# Shaping a nanobody against THEP1

Our target is THEP1, a nucleoside-triphosphatase from the heat-loving archaeon Methanopyrus kandleri. The site lies mostly on beta strands, with helices and loops at its edges, and it mixes charged side chains with hydrophobic ones.

Here is the target: MPHNVVLTGRPGIGKTTVCLKVRNVLEEEGYTVGGIYCPEIREGGRRIGFEIVDLTEGDRYLLAREGASGPRVGRYGVFVDNLERAAESIERAVKRTDVVIVDEVGPMELKSNAFVDAVRRAADAHTPAIFVVHERSRHPVVVDLREERPDVVRFRVTLSNRDELSDRILEHVLEWLEER

And here is our starting binder, a nanobody of 119 residues: EVQLVESGGGLVQAGGSLRLSCAASGFTDDGGLNYWYRQAPGKQRVVVASISARGNTDYSNSVKGRFTISRDNAKNTVYLQMNSLKPEDTAVYYCARTTEEDTGLELHWGQGTQVTVSS

Co-folded model of the target and the binder:
Amino acid sequence: MPHNVVLTGRPGIGKTTVCLKVRNVLEEEGYTVGGIYCPEIREGGRRIGFEIVDLTEGDRYLLAREGASGPRVGRYGVFVDNLERAAESIERAVKRTDVVIVDEVGPMELKSNAFVDAVRRAADAHTPAIFVVHERSRHPVVVDLREERPDVVRFRVTLSNRDELSDRILEHVLEWLEER
Amino acid sequence: EVQLVESGGGLVQAGGSLRLSCAASGFTDDGGLNYWYRQAPGKQRVVVASISARGNTDYSNSVKGRFTISRDNAKNTVYLQMNSLKPEDTAVYYCARTTEEDTGLELHWGQGTQVTVSS
């Protein structure tokens, strides 16, 4: 039986919106949701960086920023030490919460081996997990989630389906939670 | 409605110290990160330090060990203690704060305060 949902889709298509809608419903039903998501920081419509929102611990850190030092993805420098904090949060969420969200497993997050290992452990665990993965990355952990693992229900988010996907995801996740 | 007001800038000799303050008002979302940025002449604004509501801090490598960001939630104020100042630290310093907007974050700025470090 699958215990994982994997979402893909073009940047800006609404993947995070789907995840947060699922989170809100799960929390209204009395379930706890942990993990992380990575909102973009905007200034007057221009994207200048990203934060990490730590759903497990209720905290925030920098993920990436224009002009920052560290390994680069495009024009952004990546705060790799904060991805280690995020990895620990994901691992704690697997143990302490009913559902884990990891949004996104992408080029910035993949700069941390600890983050990669935490994603693998979350996918291997029985705790229901929702991963948003990069559509084009060839990193082994992403390819495994996006294309190969048998224990995953996969959705590509599109304009035509994005308004209904939260309900479809909830159907799977609530079923998995009830069988525990 | 939302407002960030910096103070504490000035002229100081290399090796000296300054403490910047950033008073916030009008924010209803208390979950965002608070930042200090700086902009040197002819350069882009860059992040110097950040602090979360829970006190988690990050620093750029160029200031780590010399600068300390802190917050006083009762006063809605964020501070930047700048020690061992160098001429390279000369810049306009801005406080900033992110707030939630749908699934993303909007960055709000103060007006800035000038710090000048003479050799």
């Amino acid at each position: 039986m699958p215990h994982n949902v994997v979402l893909t889709g073009r940047p800006g298509i609404g993947k995070t919106t789907v995840c947060l809608k699922v989170r809100n419903v799960l929390e209204e039903e009395g379930y706890t949701v942990g993990g992380i998501y990575c909102p973009e920081i905007r200034e007057g419509g221009r994207r200048i960086g990203f934060e990490i929102v730590d759903l497990t611990e209720g905290d925030r850190y920098l993920l990436a920023r224009e002009g920052a030092s560290g390994p680069r993805v495009g024009r952004y420098g990546v705060f790799v030490d904060n991805l280690e904090r995020a990895a620990e949060s994901i691992e704690r969420a697997v143990k302490r919460t009913d559902v884990v969200i990891v949004d996104e497993v992408g080029p910035m997050e993949l700069k941390s081996n600890a983050f990669v290992d935490a994603v693998r452990r979350a996918a291997d665990a029985h705790t229901p997990a929702i991963f948003v993965v990069h559509e084009r990355s060839r990193h082994p952990v992403v390819v495994d989630l996006r294309e190969e693992r048998p224990d995953v229900v996969r959705f590509r988010v599109t304009l035509s389906n994005r308004d209904e996907l939260s309900d479809r995801i909830l159907e799977h996740v609530l079923e998995w939670l009830e069988e525990r | 409605e939302v407002q960030l007001v910096e103070s504490g800038g000035g002229l100081v000799q290399a090796g000296g110290s300054l403490r910047l303050s950033c008073a916030a008002s009008g924010f209803t979302d208390d979950g965002g990160l608070n930042y200090w940025y700086r902009q040197a002449p002819g350069k882009q604004r860059v992040v110097v330090a950040s602090i979360s509501a829970r006190g988690n801090t990050d620093y750029s490598n160029s200031v780590k060990g010399r600068f300390t960001i802190s917050r006083d939630n009762a006063k809605n104020t964020v501070y930047l203690q700048m020690n061992s100042l160098k001429p390279e630290d000369t810049a306009v310093y801005y406080c900033a704060r992110t707030t939630e907007e749908d699934t993303g974050l909007e960055l709000h700025w103060g007006q800035g305060t000038q710090v000048t470090v003479s050799s």

All the structures and binding effects we will discuss are predicted by computation, not measured in a laboratory. Residues are numbered sequentially along each chain, not by an antibody scheme. Each design is made from the best one so far, which we call the reference, and is compared with it.

## Tyr35Arg and Leu105Phe

We begin with Tyr35 in the binder's CDR1 loop, which hydrogen-bonds to target Glu51 and rests against Leu62. Binder Leu105, in CDR3, nestles among target Pro39, Ile41 and Glu51, and its backbone pairs with those of Glu40 and Arg42. In the variant with both replacements, predicted recognition of the target is far poorer.

No reliable pose emerges, so we have no new contacts to inspect. Perhaps the added charge or the wider ring fits badly. We keep the starting design.

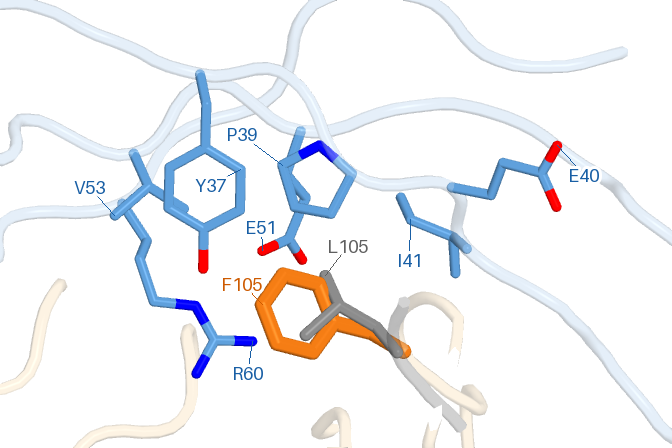
Leu105Phe is shown with the old side chain in gray, the new one in orange, and target residues including Pro39, Ile41 and Glu51 in blue. These views use one predicted model apiece and draw its polar contacts as dashes; only those that persist from model to model count as bonds in the text.

## Leu33Val, Thr99Glu and Thr103Val

Binder Leu33 lies against target Glu51, Arg60 and Tyr61. In CDR3, Thr99 has no steady partner, while Thr103 meets target Thr16 and Thr17. Swapped into the reference, these replacements slightly boost predicted binding, and we carry all three forward.

Val33 keeps target Glu51 and Arg60, Glu99 grazes that arginine, and Val103 makes no lasting contact. Target Arg60 trades its salt bridge with binder Glu100 for one with Asp29, while binder Asp58 loses its bridge to target Arg85. This mixed picture singles out no one replacement.

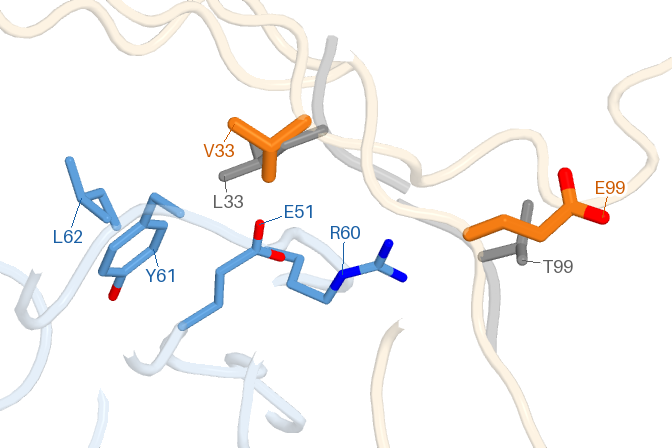
Leu33Val and Thr99Glu appear with target Glu51, Arg60, Tyr61 and Leu62.

## Asn56Ile and Glu100Phe

In CDR2, Asn56 hydrogen-bonds to target Asn82 and Arg85 and leans on the latter. Binder Glu100 only brushes target Tyr37 and Arg60. Together, Asn56Ile and Glu100Phe slightly favor modelled binding, giving us a new reference.

Ile56 now sits against target Tyr61 and Arg85, and Phe100 against target Arg60. Arginine offers a hydrocarbon stem and a flat face as well as a charge, which may be why nonpolar partners suit it.

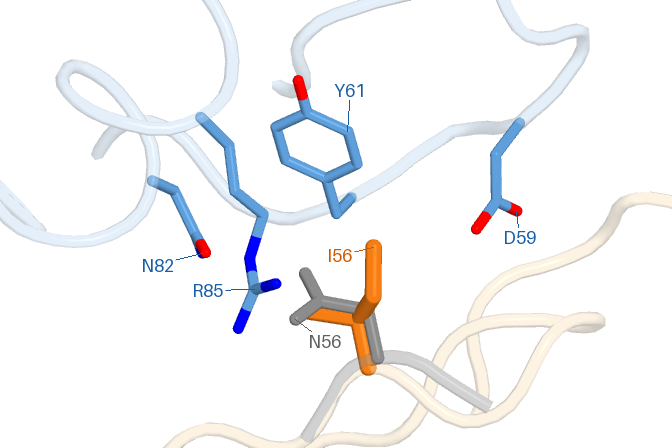
Asn56Ile appears with target Asp59, Tyr61, Asn82 and Arg85.

## Gly31Trp, Tyr35His and Leu105Asp

Binder Gly31 skims target Arg60, Tyr35 bonds to target Glu51, and Leu105 covers the patch around target Ile41. For this variant, we'd expect binding to be far weaker than the reference's.

The binder finds no convincing placement. A carboxylate beside target Ile41 and Glu51 could be costly to bury, though the other replacements may share the blame.

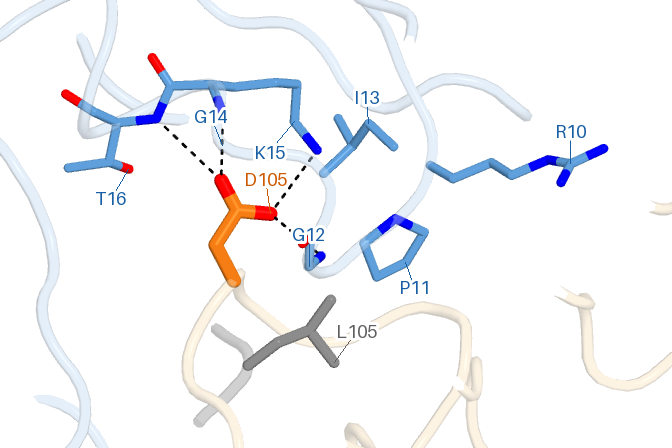
Leu105Asp is shown with target Arg10 through Thr16, the old binder overlaid on the new pose.

## Asp29Asn and Phe100Gln

Both of these binder residues engage target Arg60, Asp29 through a salt bridge and Phe100 through packing. The binder with two amides in their place is predicted to bind far less avidly than the reference.

Gln100 does hydrogen-bond to the arginine, but Asn29 lets go, and binder Thr98 loses its bonds to it too. One new hydrogen bond apparently cannot replace that network.

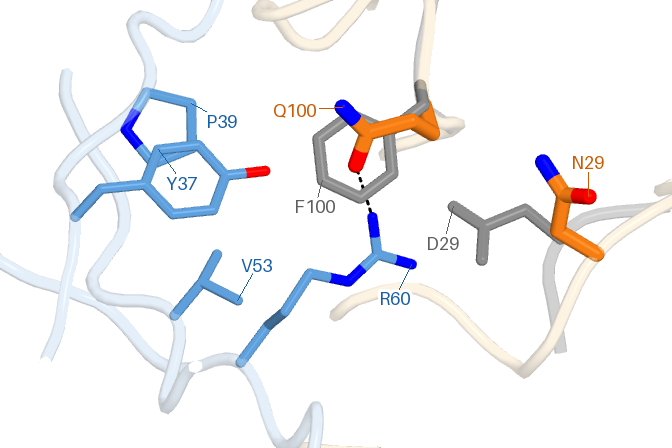
Phe100Gln and Asp29Asn appear with target Tyr37, Pro39, Val53 and Arg60.

## Glu99Asp, Phe100Glu and Leu105Val

Within CDR3, Glu99 grazes target Arg60, Phe100 lies against it, and Leu105 reaches it along with target Pro39, Ile41 and Glu51. For this variant, computed affinity falls steeply relative to the reference.

The pose is too uncertain to interpret. Valine may be too short for leucine's job, and the added acid at binder position 100 may also hurt.

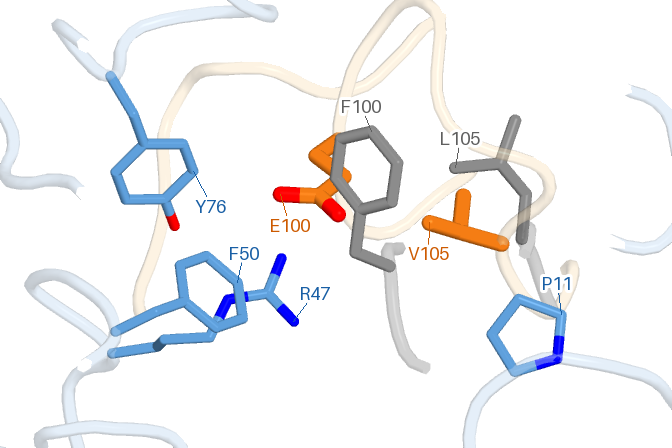
Leu105Val and Phe100Glu are shown with target Pro11, Arg47, Phe50 and Tyr76, the old binder overlaid on the new pose.

## Gly31Lys, Ala53Val and Asp102Gly

Binder Gly31 and Ala53 have only glancing contact with target Arg60 and Asp59, respectively, and binder Asp102 has no steady partner. In this variant, predicted recognition of the target is better, and it becomes the reference.

Lys31 settles against target Gly58, while the binder's Val53 and Gly102 add no contact. The extra packing may help, as may a less negative binder facing target Glu57 and Asp59, but we cannot separate these effects.

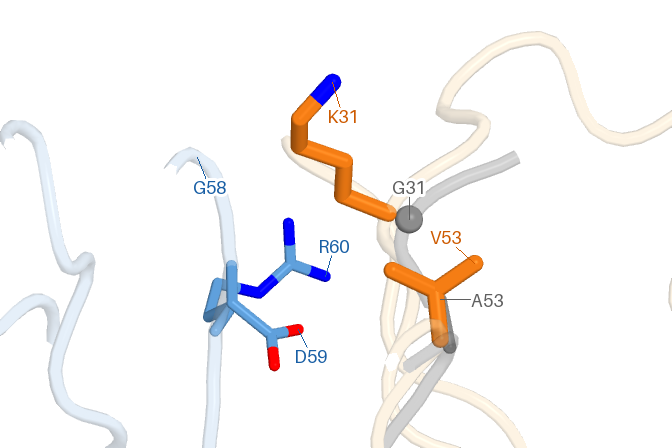
Gly31Lys and Ala53Val appear with target Gly58, Asp59 and Arg60.

## Thr98Trp and Leu105Tyr

Binder Thr98 hydrogen-bonds to target Glu51 and Arg60. Like binder Leu105, it also presses against target Ile41 and Glu51. Swapped into the reference, the two aromatic residues severely impair predicted binding.

We get no trustworthy pose. Two large rings competing for the same patch would plausibly overcrowd it.

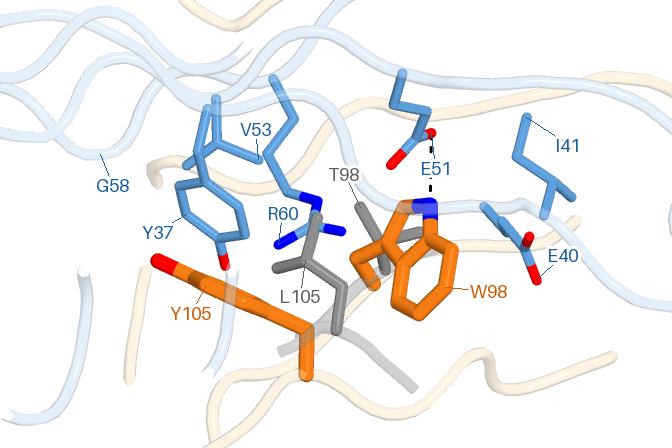
Leu105Tyr and Thr98Trp are shown with target Ile41, Glu51 and Arg60, the old binder overlaid on the new pose.

## Val33Ser and Ile56Asn

Binder Val33 rests on target Glu51 and Arg60, and binder Ile56 on target Tyr61 and Arg85. Making both polar has a roughly neutral influence on modelled binding, so the reference stays.

Ser33 hydrogen-bonds to the backbone of target Arg60. Asn56 bonds to target Asp59 and still touches Arg85. Here, new polar contacts seem to repay the lost packing.

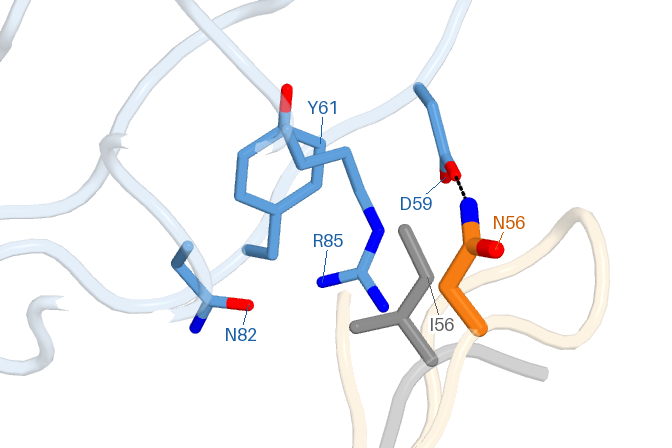
Ile56Asn appears with target Asp59, Tyr61, Asn82 and Arg85.

## Asp29Trp, Gly32Thr and Tyr35Leu

Back in CDR1, Asp29 forms its salt bridge with target Arg60, Gly32 skims that arginine, and Tyr35 meets target Glu51 and Leu62. For this variant, we'd expect binding to be weaker than the reference's.

Thr32 still only skims the arginine, and Trp29 finds no steady partner. Leu35 keeps target Leu62 but has no hydroxyl for Glu51. The likely cost is losing partners for two target charges.

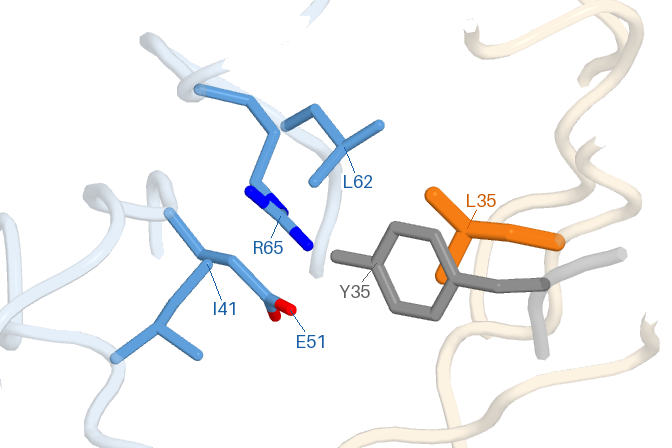
Tyr35Leu appears with target Ile41, Glu51, Leu62 and Arg65.

## Asn34Met and Arg54Gly

Binder Asn34 has no lasting target contact. Binder Arg54 holds target Glu57 by a salt bridge and a hydrogen bond to its backbone, and leans on Asp59. The binder with both replacements is predicted to bind slightly more avidly, and we adopt it as the reference.

Gly54 uses its backbone to bond to target Asp59, while Met34 remains unengaged. Glycine may relax the loop, or methionine may act within the binder. The contacts alone do not explain the gain.

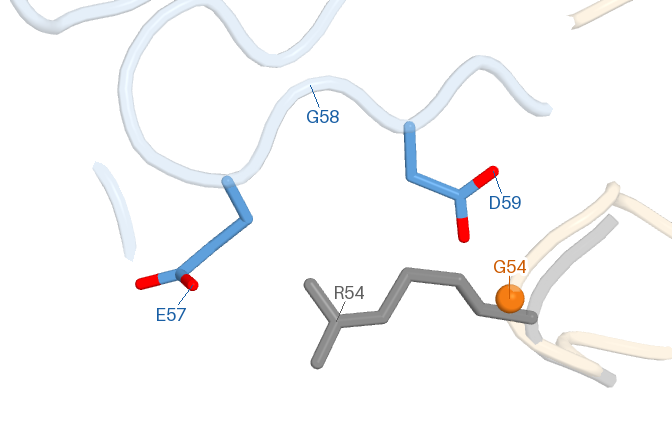
Arg54Gly appears with target Glu57, Gly58 and Asp59.

## Phe100Thr and Glu101Ala

By now, binder Phe100 covers target Tyr37, Pro39 and Arg60, while binder Glu101 has no steady partner. For this variant, computed affinity stays about level, and we keep the reference.

Thr100 just brushes target Arg60, and Ala101 stays free. Contacts appear elsewhere, including a hydrogen bond from binder Asn61 to target Ser69. Perhaps these compensate, or perhaps the ring contributes little.

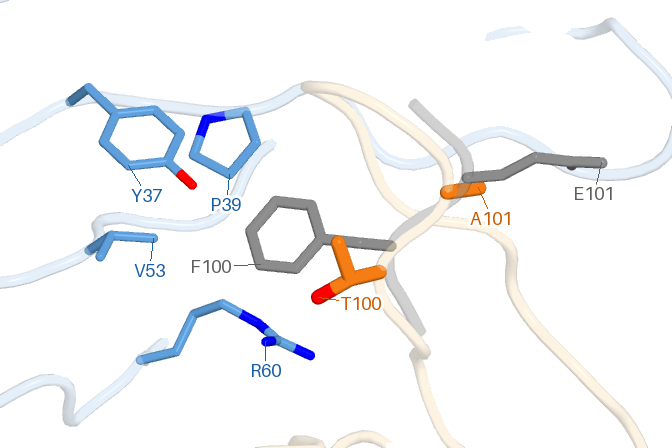
Phe100Thr and Glu101Ala appear with target Tyr37, Pro39, Val53 and Arg60.

## Gly32Phe and Leu107Glu

Binder Gly32 lies just within reach of target Arg60. Binder Leu107 pairs backbones with target Arg42 and rests its side chain on Ile48. In this variant, predicted recognition of the target is far poorer.

No dependable pose is found. There may be no room for a ring where glycine sits, and glutamate is an unlikely match for target Ile48.

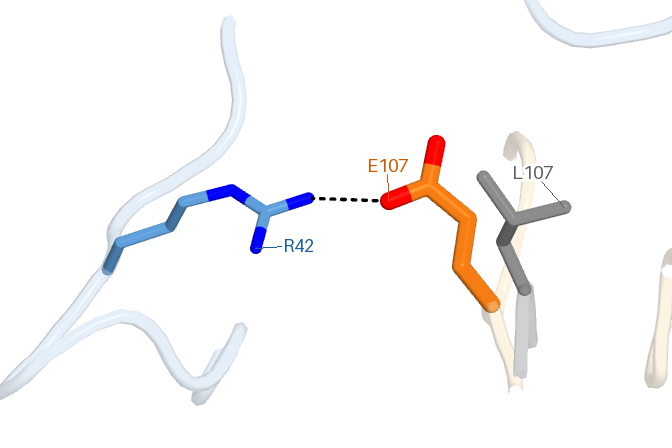
Leu107Glu is shown with target Arg42, the old binder overlaid on the new pose.

## Asp58Tyr, Leu105Arg and Glu106Trp

Binder Asp58 touches target Phe79 and bonds to Asn82. In CDR3, Leu105 occupies the patch around target Ile41, and Glu106 bonds to the backbone of target Gly44. Swapped into the reference, these replacements greatly impair predicted binding.

The binder cannot be placed with confidence. All three side chains grow, and one brings a charge beside target Arg60, so crowding and repulsion are both plausible.

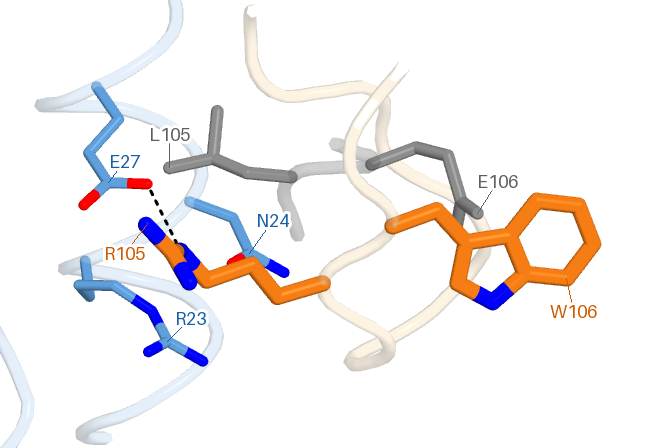
Leu105Arg and Glu106Trp are shown with target Arg23, Asn24 and Glu27, the old binder overlaid on the new pose.

## Lys31Phe and Phe100Glu

Binder Lys31 lies against target Gly58 and bonds to its backbone, while binder Phe100 covers target Tyr37, Pro39 and Arg60. This pair of replacements strongly disfavors modelled binding.

Both new residues bond to target Arg60 through their backbones, and Phe31 still meets target Gly58. But binder Asp29 loses its salt bridge, and binder Tyr37 and Ser52 lose hydrogen bonds to target Arg65 and Asp59. The damage seems to spread beyond the replaced positions.

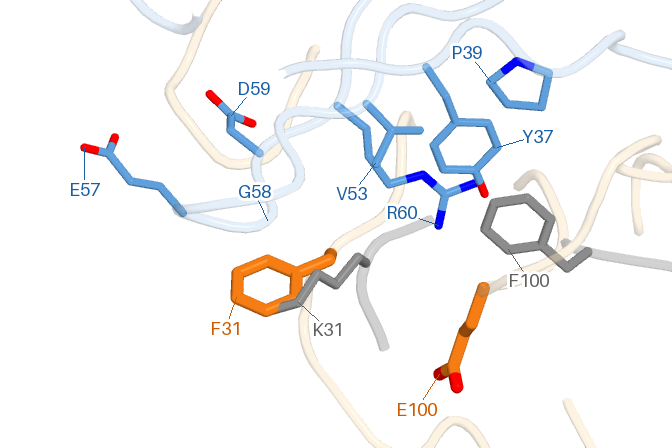
Lys31Phe and Phe100Glu appear with target Tyr37, Pro39, Gly58 and Arg60.

## Lys31Asp, Val33Phe and Thr98Arg

Binder Lys31 holds target Gly58, and binder Val33 and Thr98 both contact target Glu51 and Arg60. For this variant, we'd expect binding to be far weaker than the reference's.

Without a credible pose, we can only infer that phenylalanine and arginine overfill the space, or that aspartate sits badly near the target's acids.

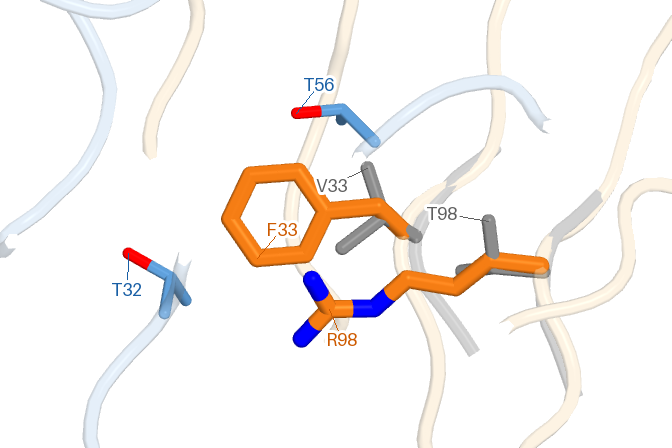
Thr98Arg and Val33Phe are shown with target Thr32 and Thr56, the old binder overlaid on the new pose.

## Gly54Tyr and Leu107Tyr

Binder Gly54 bonds through its backbone to target Asp59, and binder Leu107 engages target Arg42 and Ile48. The binder with tyrosine at both positions is predicted to bind far less avidly than the reference.

Tyr54 meets target Glu57 and Asp59, and Tyr107 adds target Ile41 to leucine's contacts. Yet binder Tyr37 and Glu106 lose hydrogen bonds to target Arg65 and Gly44. The rings may win their contacts by nudging other residues out of place.

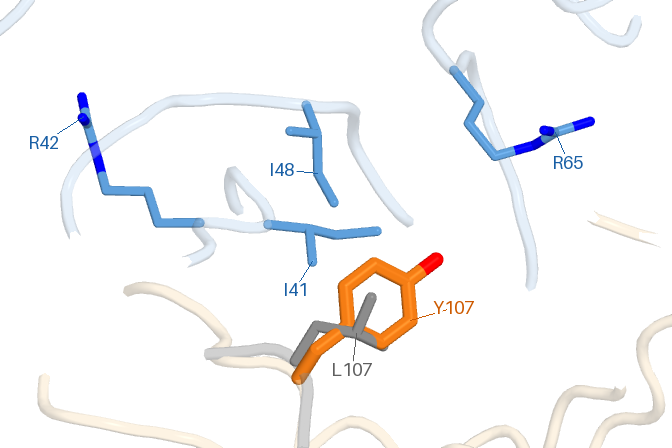
Leu107Tyr appears with target Ile41, Arg42, Ile48 and Arg65.

## Val53Phe and Leu107Tyr

Binder Val53 only grazes target Asp59, while binder Leu107 again starts against target Arg42 and Ile48. For this variant, computed affinity falls relative to the reference.

Phe53 gains nothing, and Tyr107 spreads onto target Ile41 and Arg65. Meanwhile, binder Lys31 and Phe100 give up packing contacts. Two setbacks sharing Tyr107 cast suspicion on it, although neither tests it alone.

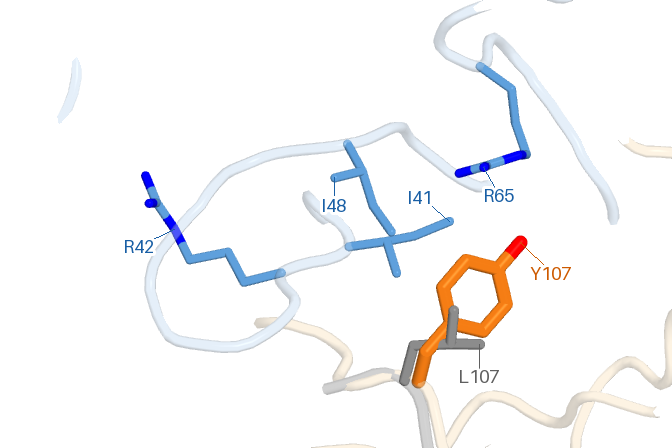
Leu107Tyr is drawn beside target Ile41, Arg42, Ile48 and Arg65.

## The replacements taken together

The best design overall is the one completed by Asn34Met and Arg54Gly. It also carries Gly31Lys, Leu33Val, Ala53Val, Asn56Ile, Thr99Glu, Glu100Phe, Asp102Gly and Thr103Val. Mostly slight gains add up to far better predicted binding than at the start, and the interface is modelled with confidence.

Here is its sequence: EVQLVESGGGLVQAGGSLRLSCAASGFTDDKGVMYWYRQAPGKQRVVVASISVGGITDYSNSVKGRFTISRDNAKNTVYLQMNSLKPEDTAVYYCARTEFEGVGLELHWGQGTQVTVSS

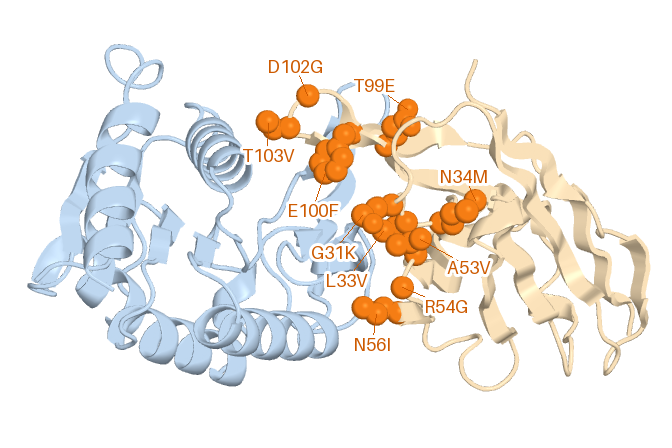
The whole final complex is shown with the target in pale blue, the binder in pale orange, and side chains that differ from the start as orange spheres.

So what does THEP1 want from a binder? Because the replacements come in groups, our lessons about single positions are inferences. The predictions favor a CDR3 that pairs its backbone with target Glu40 and Arg42, setting binder Leu105 against target Pro39 and Ile41, and binder Leu107 against target Ile48. Every design that replaces either leucine fares worse.

They also favor partners for the target's charges. Target Arg60 takes an acid at binder position 29, and target Glu51 takes the hydroxyls of binder Tyr35 and Thr98. Framework Tyr37 and Trp109 serve target Arg65 and Glu43, while binder Ser52 and the backbone of Gly54 serve target Asp59.

Elsewhere on the binder, the predictions lean toward lysine at 31, glycine at 32 and a small residue at 33. They allow isoleucine or asparagine at 56, and phenylalanine or threonine at 100. They argue against bulk at 32, 33 and 98, against rings or charges at 105 and 107, and against buying new contacts at the expense of the polar network around target Glu51, Arg60 and Arg65.